Researcher: The target is phospholipase A2 from Trichoplax: MKVFCLVIAALFVACEAKNADRSALNFQSMISYTTGRSALAFNGYGNWCGLGPYFSTPATVDKIDECCRSHDNCYSDTGCNLLQWEVLNPYDWHKNSAGRITCDDAWGTCDRANCECDRVAAECFASYPYNCDYAPLSYKLFC

The starting minibinder is: MSERLFELLMMLVQLGEQFVKFQKRAEKSGVSEEGTQKFLEKFERRKPAILAMIEEAAKEEARQQ

A model of the two together, with the target as the first chain:
Amino acid sequence: MKVFCLVIAALFVACEAKNADRSALNFQSMISYTTGRSALAFNGYGNWCGLGPYFSTPATVDKIDECCRSHDNCYSDTGCNLLQWEVLNPYDWHKNSAGRITCDDAWGTCDRANCECDRVAAECFASYPYNCDYAPLSYKLFC
Amino acid sequence: MSERLFELLMMLVQLGEQFVKFQKRAEKSGVSEEGTQKFLEKFERRKPAILAMIEEAAKEEARQQ
């Protein structure tokens, strides 16, 4: 039994690594889809995007930064992200026939809650002008 | 190099940029002990995750050659 579990665990780890790769790209894929920009444009933007905030409660620098603050609050409000990282959210989603992002996990699950937070943020990013003054330094060359 | 591997390497660069940004803000404004711990927890979680994704992407490129 323990040998069988170890073999299953080894196969599961390989599947998890593949799923982790997909889940690490879920939010990035949404951002690329809604904005037409690389997700790299947003990682470190302003005071709230990426690892922000860098101090207690900074003001937002613009509407894009407000999207990030709302995203951080969304994750905090779910109570689901005590054990999850933004990069490793393994939810399922698709684009419906109208081109809108649709979360596929059941209501009441953490995967659904995380997907809805990411969808709202990705749509939020697409709704407002991007300001290269606040872009991460590594992205400014692509402005 | 694939676009995926390039993007992952740039995510690692951006992690370093954000760490430097935190250090500068901490020197200038002061940062609460709680704020410092939250930042470092995010940093320490993202670093190994990004490195693991880079390693897997590099291995996948090698297999496809």
């Amino acid at each position: 039994m323990k040998v069988f579990c170890l073999v299953i665990a080894a196969l599961f780890v390989a599947c998890e690594a593949k799923n982790a790769d997909r889940s690490a790209l879920n939010f990035q894929s949404m951002i690329s889809y809604t904005t037409g920009r690389s997700a790299l444009a947003f990682n470190g933007y302003g005071n709230w995007c990426g690892l922000g905030p860098y101090f207690s409660t900074p003001a937002t620098v613009d509407k894009i930064d407000e999207c990030c603050r709302s995203h951080d609050n969304c994750y905090s409000d779910t109570g689901c992200n005590l054990l999850q990282w933004e990069v490793l959210n393994p939810y399922d989603w698709h684009k419906n026939s109208a081109g809108r992002i649709t979360c596929d996990d059941a209501w009441g699950t953490c995967d659904r809650a995380n997907c809805e937070c990411d969808r709202v943020a990705a749509e939020c990013f697409a709704s407002y002008p991007y300001n290269c003054d606040y872009a991460p330094l590594s992205y400014k060359l692509f402005c | 190099m694939s676009e995926r591997l390039f993007e992952l390497l740039m995510m690692l660069v951006q992690l370093g940029e954000q760490f430097v940004k935190f250090q500068k803000r901490a020197e200038k404004s002061g940062v609460s002990e709680e704020g410092t711990q939250k930042f470092l927890e995010k940093f320490e979680r993202r670093k190994p995750a990004i490195l693991a994704m880079i390693e897997e992407a590099a291995k996948e490129e090698a297999r496809q050659q």

Modeller: All structures and binding effects here are computed predictions, not measurements.

Researcher: The first step changes binder phenylalanine 39 to arginine and arginine 46 to lysine. Gain, loss, or wash?

Modeller: A large predicted loss. Phe39 originally rests against target Leu51 and Tyr54, while Arg46 touches target Leu51 and Val87 and forms a salt bridge with Glu86. The variant cannot be placed reliably. Putting a charge against that hydrophobic surface may be costly, but neither mutation is tested alone.

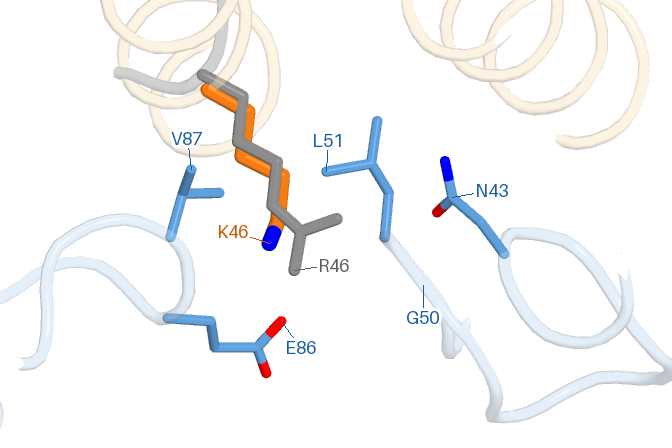
Arginine 46 to lysine, overlaid on the earlier pose near target Leu51, Glu86 and Val87, with the old side chain gray, the new orange and target residues blue. Only one of the repeated predictions is pictured each time, with dashes for its possible hydrogen bonds; the description keeps to bonds found in a majority of the models.

Researcher: How does binder arginine 45 to alanine compare with the starting design?

Modeller: Predicted affinity matches closely. Arg45 only grazes target Gln84, and alanine meets target Trp85 instead, so the long charged side chain seems dispensable. The starting sequence remains the working design.

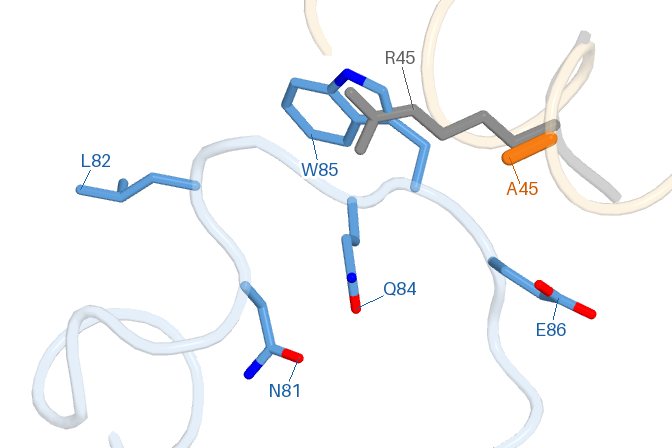
Arginine 45 to alanine, near target Gln84 and Trp85.

Researcher: Are binder valine 31 to threonine and arginine 45 to valine tolerated together?

Modeller: No, predicted affinity falls. In the binder's loop, Thr31 settles against target Phe55, which valine only brushed. But Val45 finds no lasting partner, and binder Arg46 and Met53 lose target Val87. Those losses along the second helix may outweigh the loop contact.

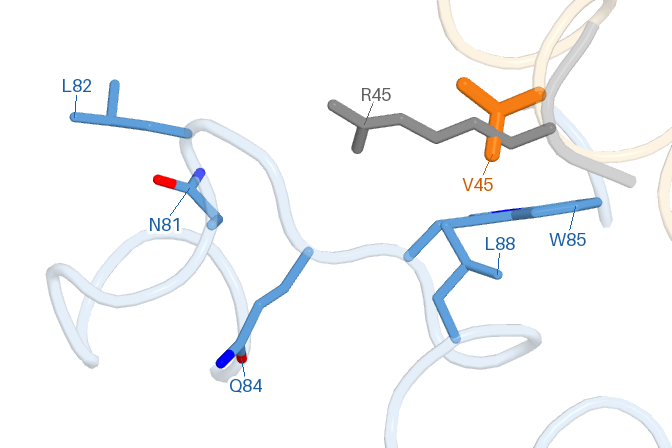
Arginine 45 to valine, near target Gln84, Trp85 and Leu88.

Researcher: Could binder arginine 4 to methionine boost binding?

Modeller: Yes, it is predicted to, and Met4 enters the working design. Early in the first helix, a salt bridge to target Asp21 gives way to packing against target Leu25. Target Val87 also trades binder Arg46 for Met11. Exposed salt bridges compete with water, so covering a leucine may be worth more.

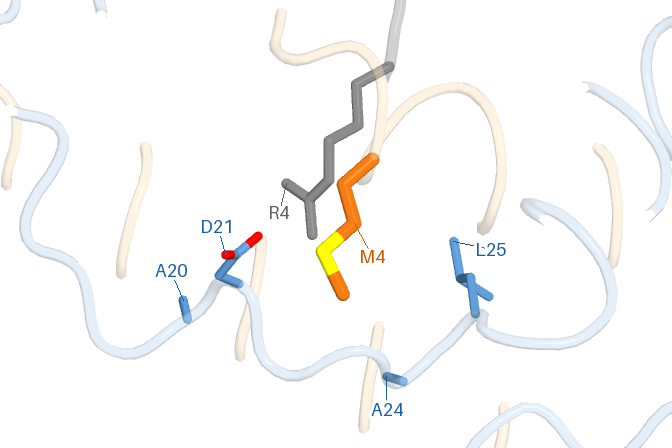
Arginine 4 to methionine, near target Asp21 and Leu25.

Researcher: Would binder methionine 11 to phenylalanine compromise the hold?

Modeller: Unlikely; the modelled hold stays about the same. This first-helix position leaves target Val87 for Leu40 and Asn43, and the pose shifts. Among other exchanges, binder Phe19 gains target Leu51 while binder Lys21 loses its hydrogen bond to target Gly44. The changes appear to cancel, and Met11 stays.

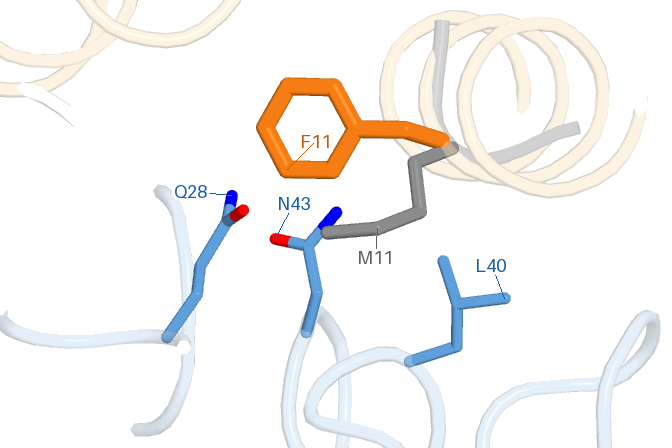
Methionine 11 to phenylalanine, with the old binder overlaid on the new pose, near target Gln28, Leu40 and Asn43.

Researcher: Classify binder isoleucine 50 to tyrosine: affinity-enhancing, affinity-reducing, or neutral?

Modeller: Affinity-reducing, by prediction. Both side chains reach target Val87 from the second helix. Binder Met11 moves from target Val87 to Leu40, and binder Glu7 gains a hydrogen bond to target Ser38. These contacts don't clearly explain the decline.

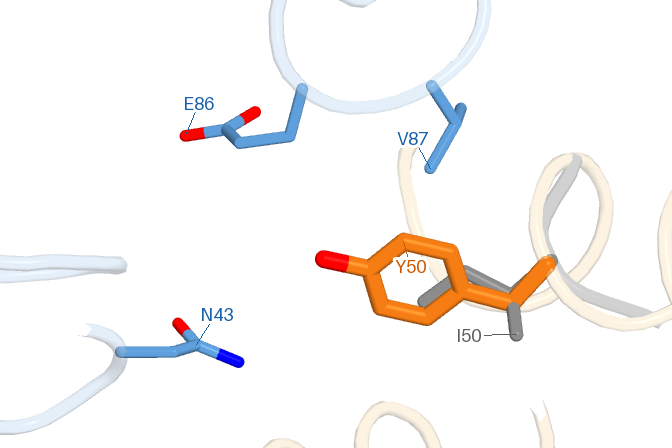
Isoleucine 50 to tyrosine, with the old binder overlaid on the new pose, near target Asn43, Glu86 and Val87.

Researcher: Binder glutamate 7 to aspartate with leucine 15 to lysine: gain, loss, or wash?

Modeller: A large computed loss, with no dependable bound arrangement. On the first helix, Glu7 only skims target Leu25, Ser38 and Leu40, whereas Leu15 lies against target Leu51. Charging that leucine pairing is the likelier problem, though the shorter acid could contribute.

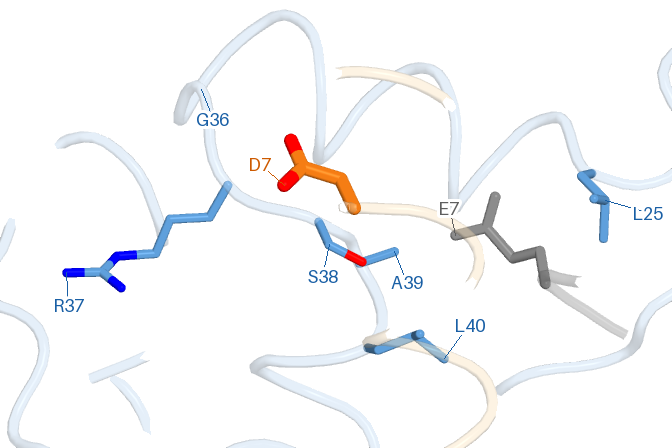
Glutamate 7 to aspartate, overlaid on the earlier pose near target Leu25, Ser38 and Leu40.

Researcher: How does binder arginine 25 to tyrosine compare with the working design?

Modeller: Its predicted affinity is about equal. Late in the first helix, Arg25 hydrogen-bonds to target Asn47 and touches Phe55. Tyrosine gives up that bond and lies against target Tyr54 and Phe55. Aromatic packing plausibly offsets the polar loss, and Arg25 is retained.

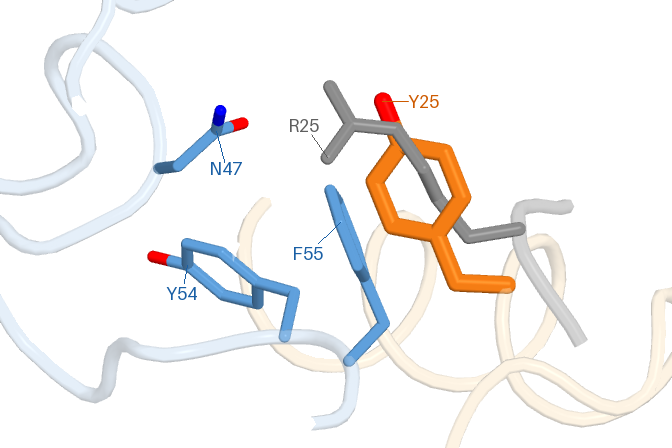
Arginine 25 to tyrosine, near target Asn47, Tyr54 and Phe55.

Researcher: Is binder phenylalanine 43 to glutamate tolerated?

Modeller: No, predicted affinity drops sharply. Phe43 covers target Leu51 from the second helix, while glutamate makes no stable contact. Binder Gln18 and Lys42 also lose hydrogen bonds to target Tyr54 and Gly52, respectively. New contacts elsewhere apparently cannot replace those bonds and the hydrophobic cover.

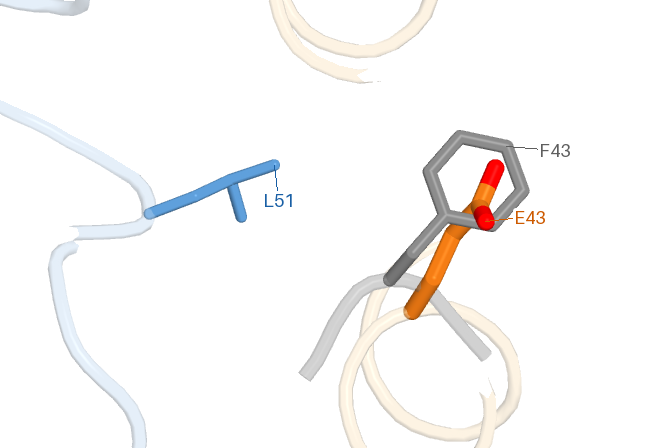
Phenylalanine 43 to glutamate, near target Leu51.

Researcher: Could binder leucine 8 to valine plus glutamine 14 to tyrosine boost binding?

Modeller: No, expected binding is far weaker, and no convincing pose emerges. On the first helix, Leu8 hardly reaches target Leu25, but Gln14 hydrogen-bonds to target Asn43, Ser138 and the Leu40 backbone. A bulky tyrosine probably cannot reproduce that amide's network, although the pairing leaves the cause uncertain.

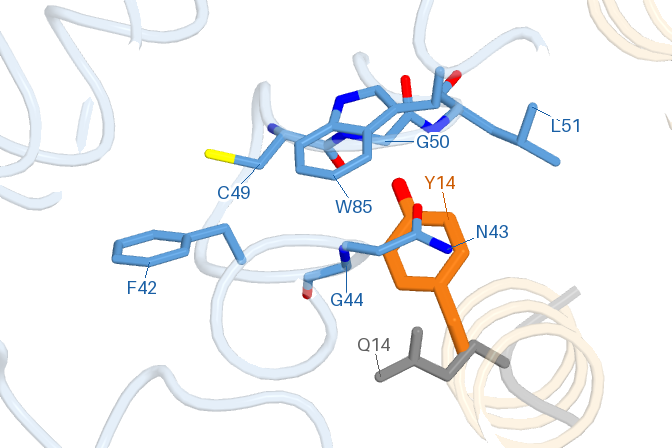
Glutamine 14 to tyrosine, overlaid on the earlier pose near target Asn43, Gly44 and Leu51.

Researcher: Would binder valine 31 to threonine with glycine 35 to histidine compromise the hold?

Modeller: Unlikely; the predicted hold tightens, and both join the working design. Thr31 keeps valine's contact with target Phe55 and adds hydrogen bonding to Ser56. On the second helix, where Gly35 had no steady partner, His35 lies against target Pro53, Tyr54 and Phe55 and bonds to the Pro53 backbone. Both seem suited to a loop offering rings and polar groups. Thr31 also appeared in an earlier losing pair, so neither mutation earns sole credit.

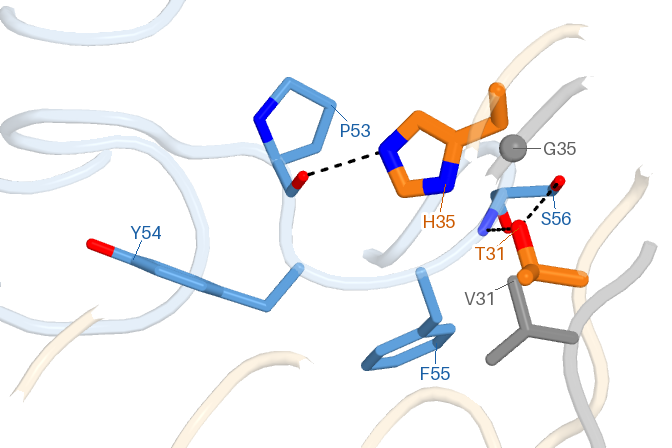
Glycine 35 to histidine and valine 31 to threonine, near target Pro53, Tyr54, Phe55 and Ser56.

Researcher: Classify binder glutamine 14 to leucine with glutamate 17 to phenylalanine: enhancing, reducing, or neutral?

Modeller: Strongly affinity-reducing in the prediction, with no trustworthy placement. Gln14 bonds to target Leu40, Asn43 and Ser138, and its helical neighbour Glu17 to target Ser138 and the Leu137 backbone. Neither new side chain can hydrogen-bond, suggesting this patch needs polar partners.

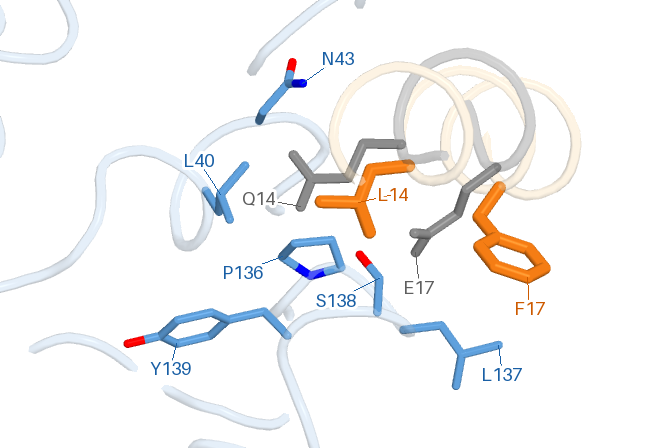
Glutamine 14 to leucine and glutamate 17 to phenylalanine, overlaid on the earlier pose near target Leu40, Asn43, Leu137 and Ser138.

Researcher: Binder histidine 35 to tyrosine and arginine 46 to tryptophan: gain, loss, or wash?

Modeller: A large predicted loss. Tyr35 touches target Phe55 and Ser56 but lacks histidine's bond to Pro53. Trp46 keeps target Leu51 and exchanges Val87 for Asn43. The pose shifts, and binder Thr31 and Ser32 lose hydrogen bonds to target Ser56. The larger rings may pull the binder out of register.

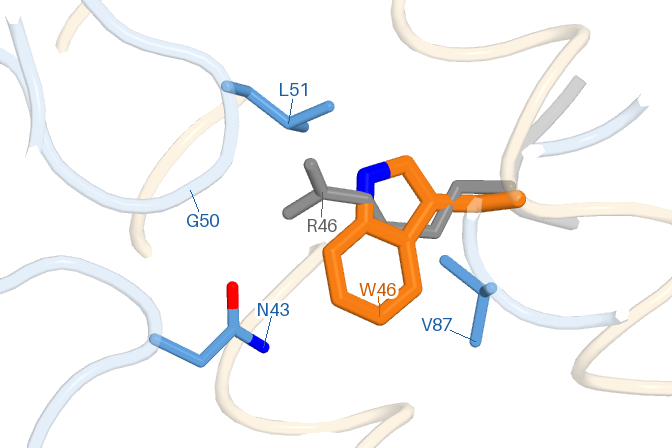
Arginine 46 to tryptophan, with the old binder overlaid on the new pose, near target Asn43, Leu51 and Val87.

Researcher: How does binder glutamate 17 to glutamine measure up?

Modeller: It falls short of the working design in predicted affinity. Glutamine still hydrogen-bonds to target Ser138, but loses the Leu137 backbone bond and the packing against Pro136 and Leu137. A carboxylate, accepting hydrogen bonds through both oxygens, may fit this site better.

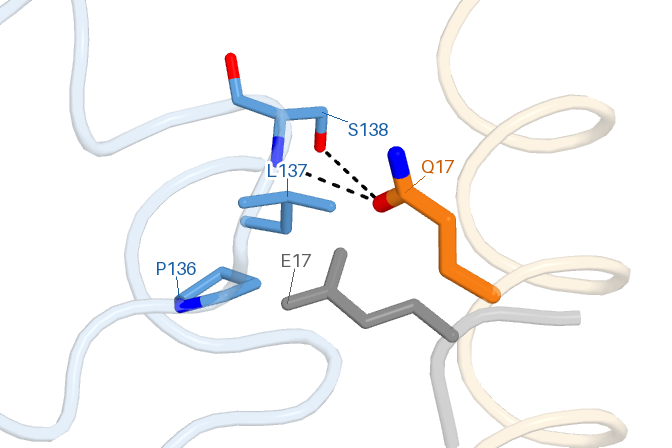
Glutamate 17 to glutamine, near target Pro136, Leu137 and Ser138.

Researcher: Are binder glutamate 7 to arginine and lysine 42 to methionine tolerated?

Modeller: No, computed affinity falls steeply, and the binding position becomes uncertain. From the second helix, Lys42 hydrogen-bonds to the backbone of target Leu51 and Gly52, which methionine's side chain cannot do. Glu7 is peripheral, yet both variants changing it fare badly, so it may matter too.

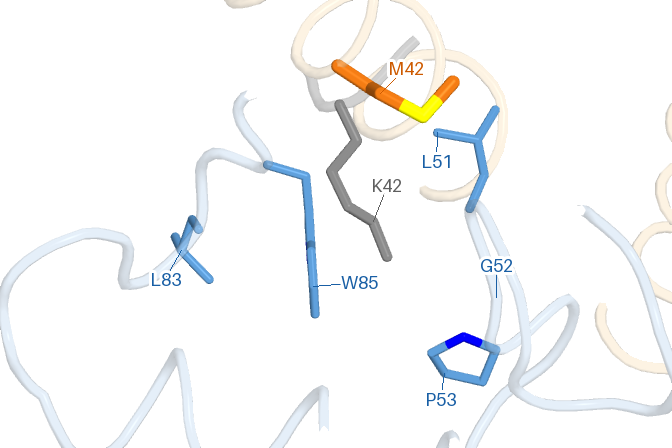
Lysine 42 to methionine, overlaid on the earlier pose near target Leu51, Gly52 and Pro53.

Researcher: Could binder phenylalanine 22 to histidine with serine 29 to histidine boost binding?

Modeller: Yes, predicted binding improves, and both first-helix mutations are carried forward. His22 replaces packing against target Tyr54 with a hydrogen bond to its backbone. His29 touches target Phe55, as serine did, and binder His35 gains target Ser56. The new bond or the broader surface at 29 could be responsible.

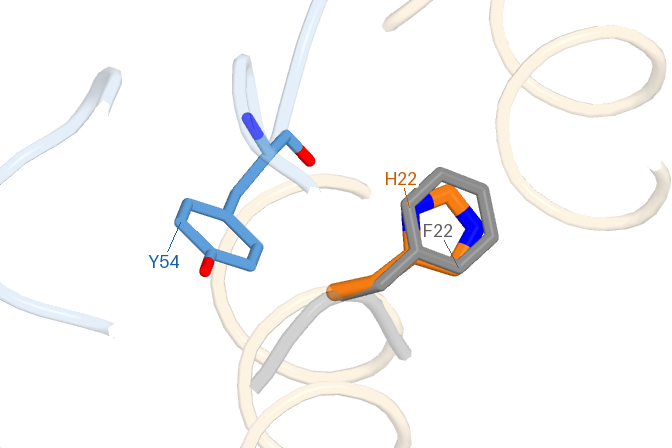
Phenylalanine 22 to histidine, near target Tyr54.

Researcher: Would binder phenylalanine 6 to tryptophan compromise the hold?

Modeller: Unlikely; the predicted hold is essentially level. Neither ring engages the target steadily from this first-helix position. Binder Arg46 loses packing against target Glu86 without apparent cost, and Phe6 stays.

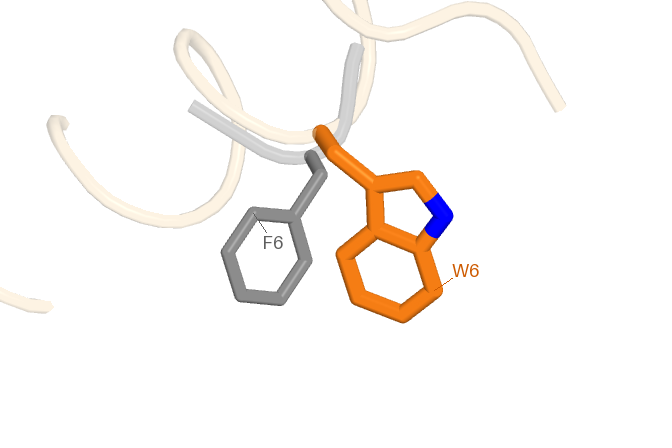
Phenylalanine 6 to tryptophan, with no target residue close enough to draw.

Researcher: Which design is best overall?

Modeller: The one carrying Met4, His22, His29, Thr31 and His35. It is predicted to bind far better than the start, with a confidently modelled interface: MSEMLFELLMMLVQLGEQFVKHQKRAEKHGTSEEHTQKFLEKFERRKPAILAMIEEAAKEEARQQ

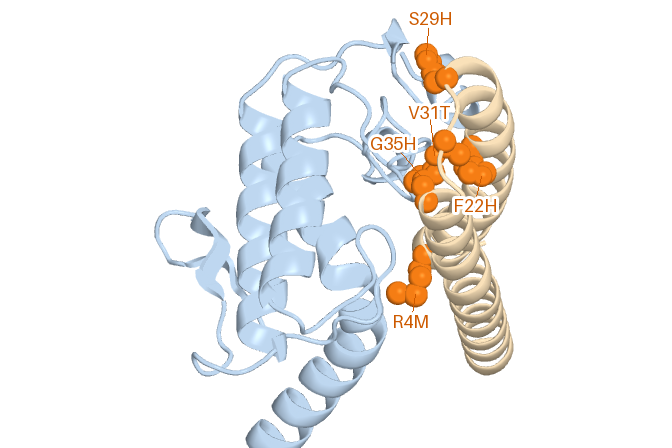
The final complex, with the target pale blue, the binder pale orange and side chains that differ from the start as orange spheres.

Researcher: What does this target want from a binder?

Modeller: The predictions favor hydrophobic cover for target Leu51 from binder Leu15, Phe39 and Phe43, and a nonpolar Met4 against target Leu25. Along the target's Pro53 to Ser56 loop, they favor a mix of packing and hydrogen bonding, supplied by binder His22, His29, Thr31 and His35, though these arrived in pairs.

They also favor keeping the binder's polar anchors: Gln14 and Gln18 at target Asn43, an acidic Glu17 at target Ser138, and Lys42 at the backbone of target Leu51 and Gly52. Binder positions 6, 11, 25 and 45 each tolerate the single mutation tried, without predicted gain.

The predictions argue against putting charges into the binder's hydrophobic cluster, replacing its polar anchors with greasy or aromatic side chains, and introducing larger rings at 50, or at 35 and 46 together.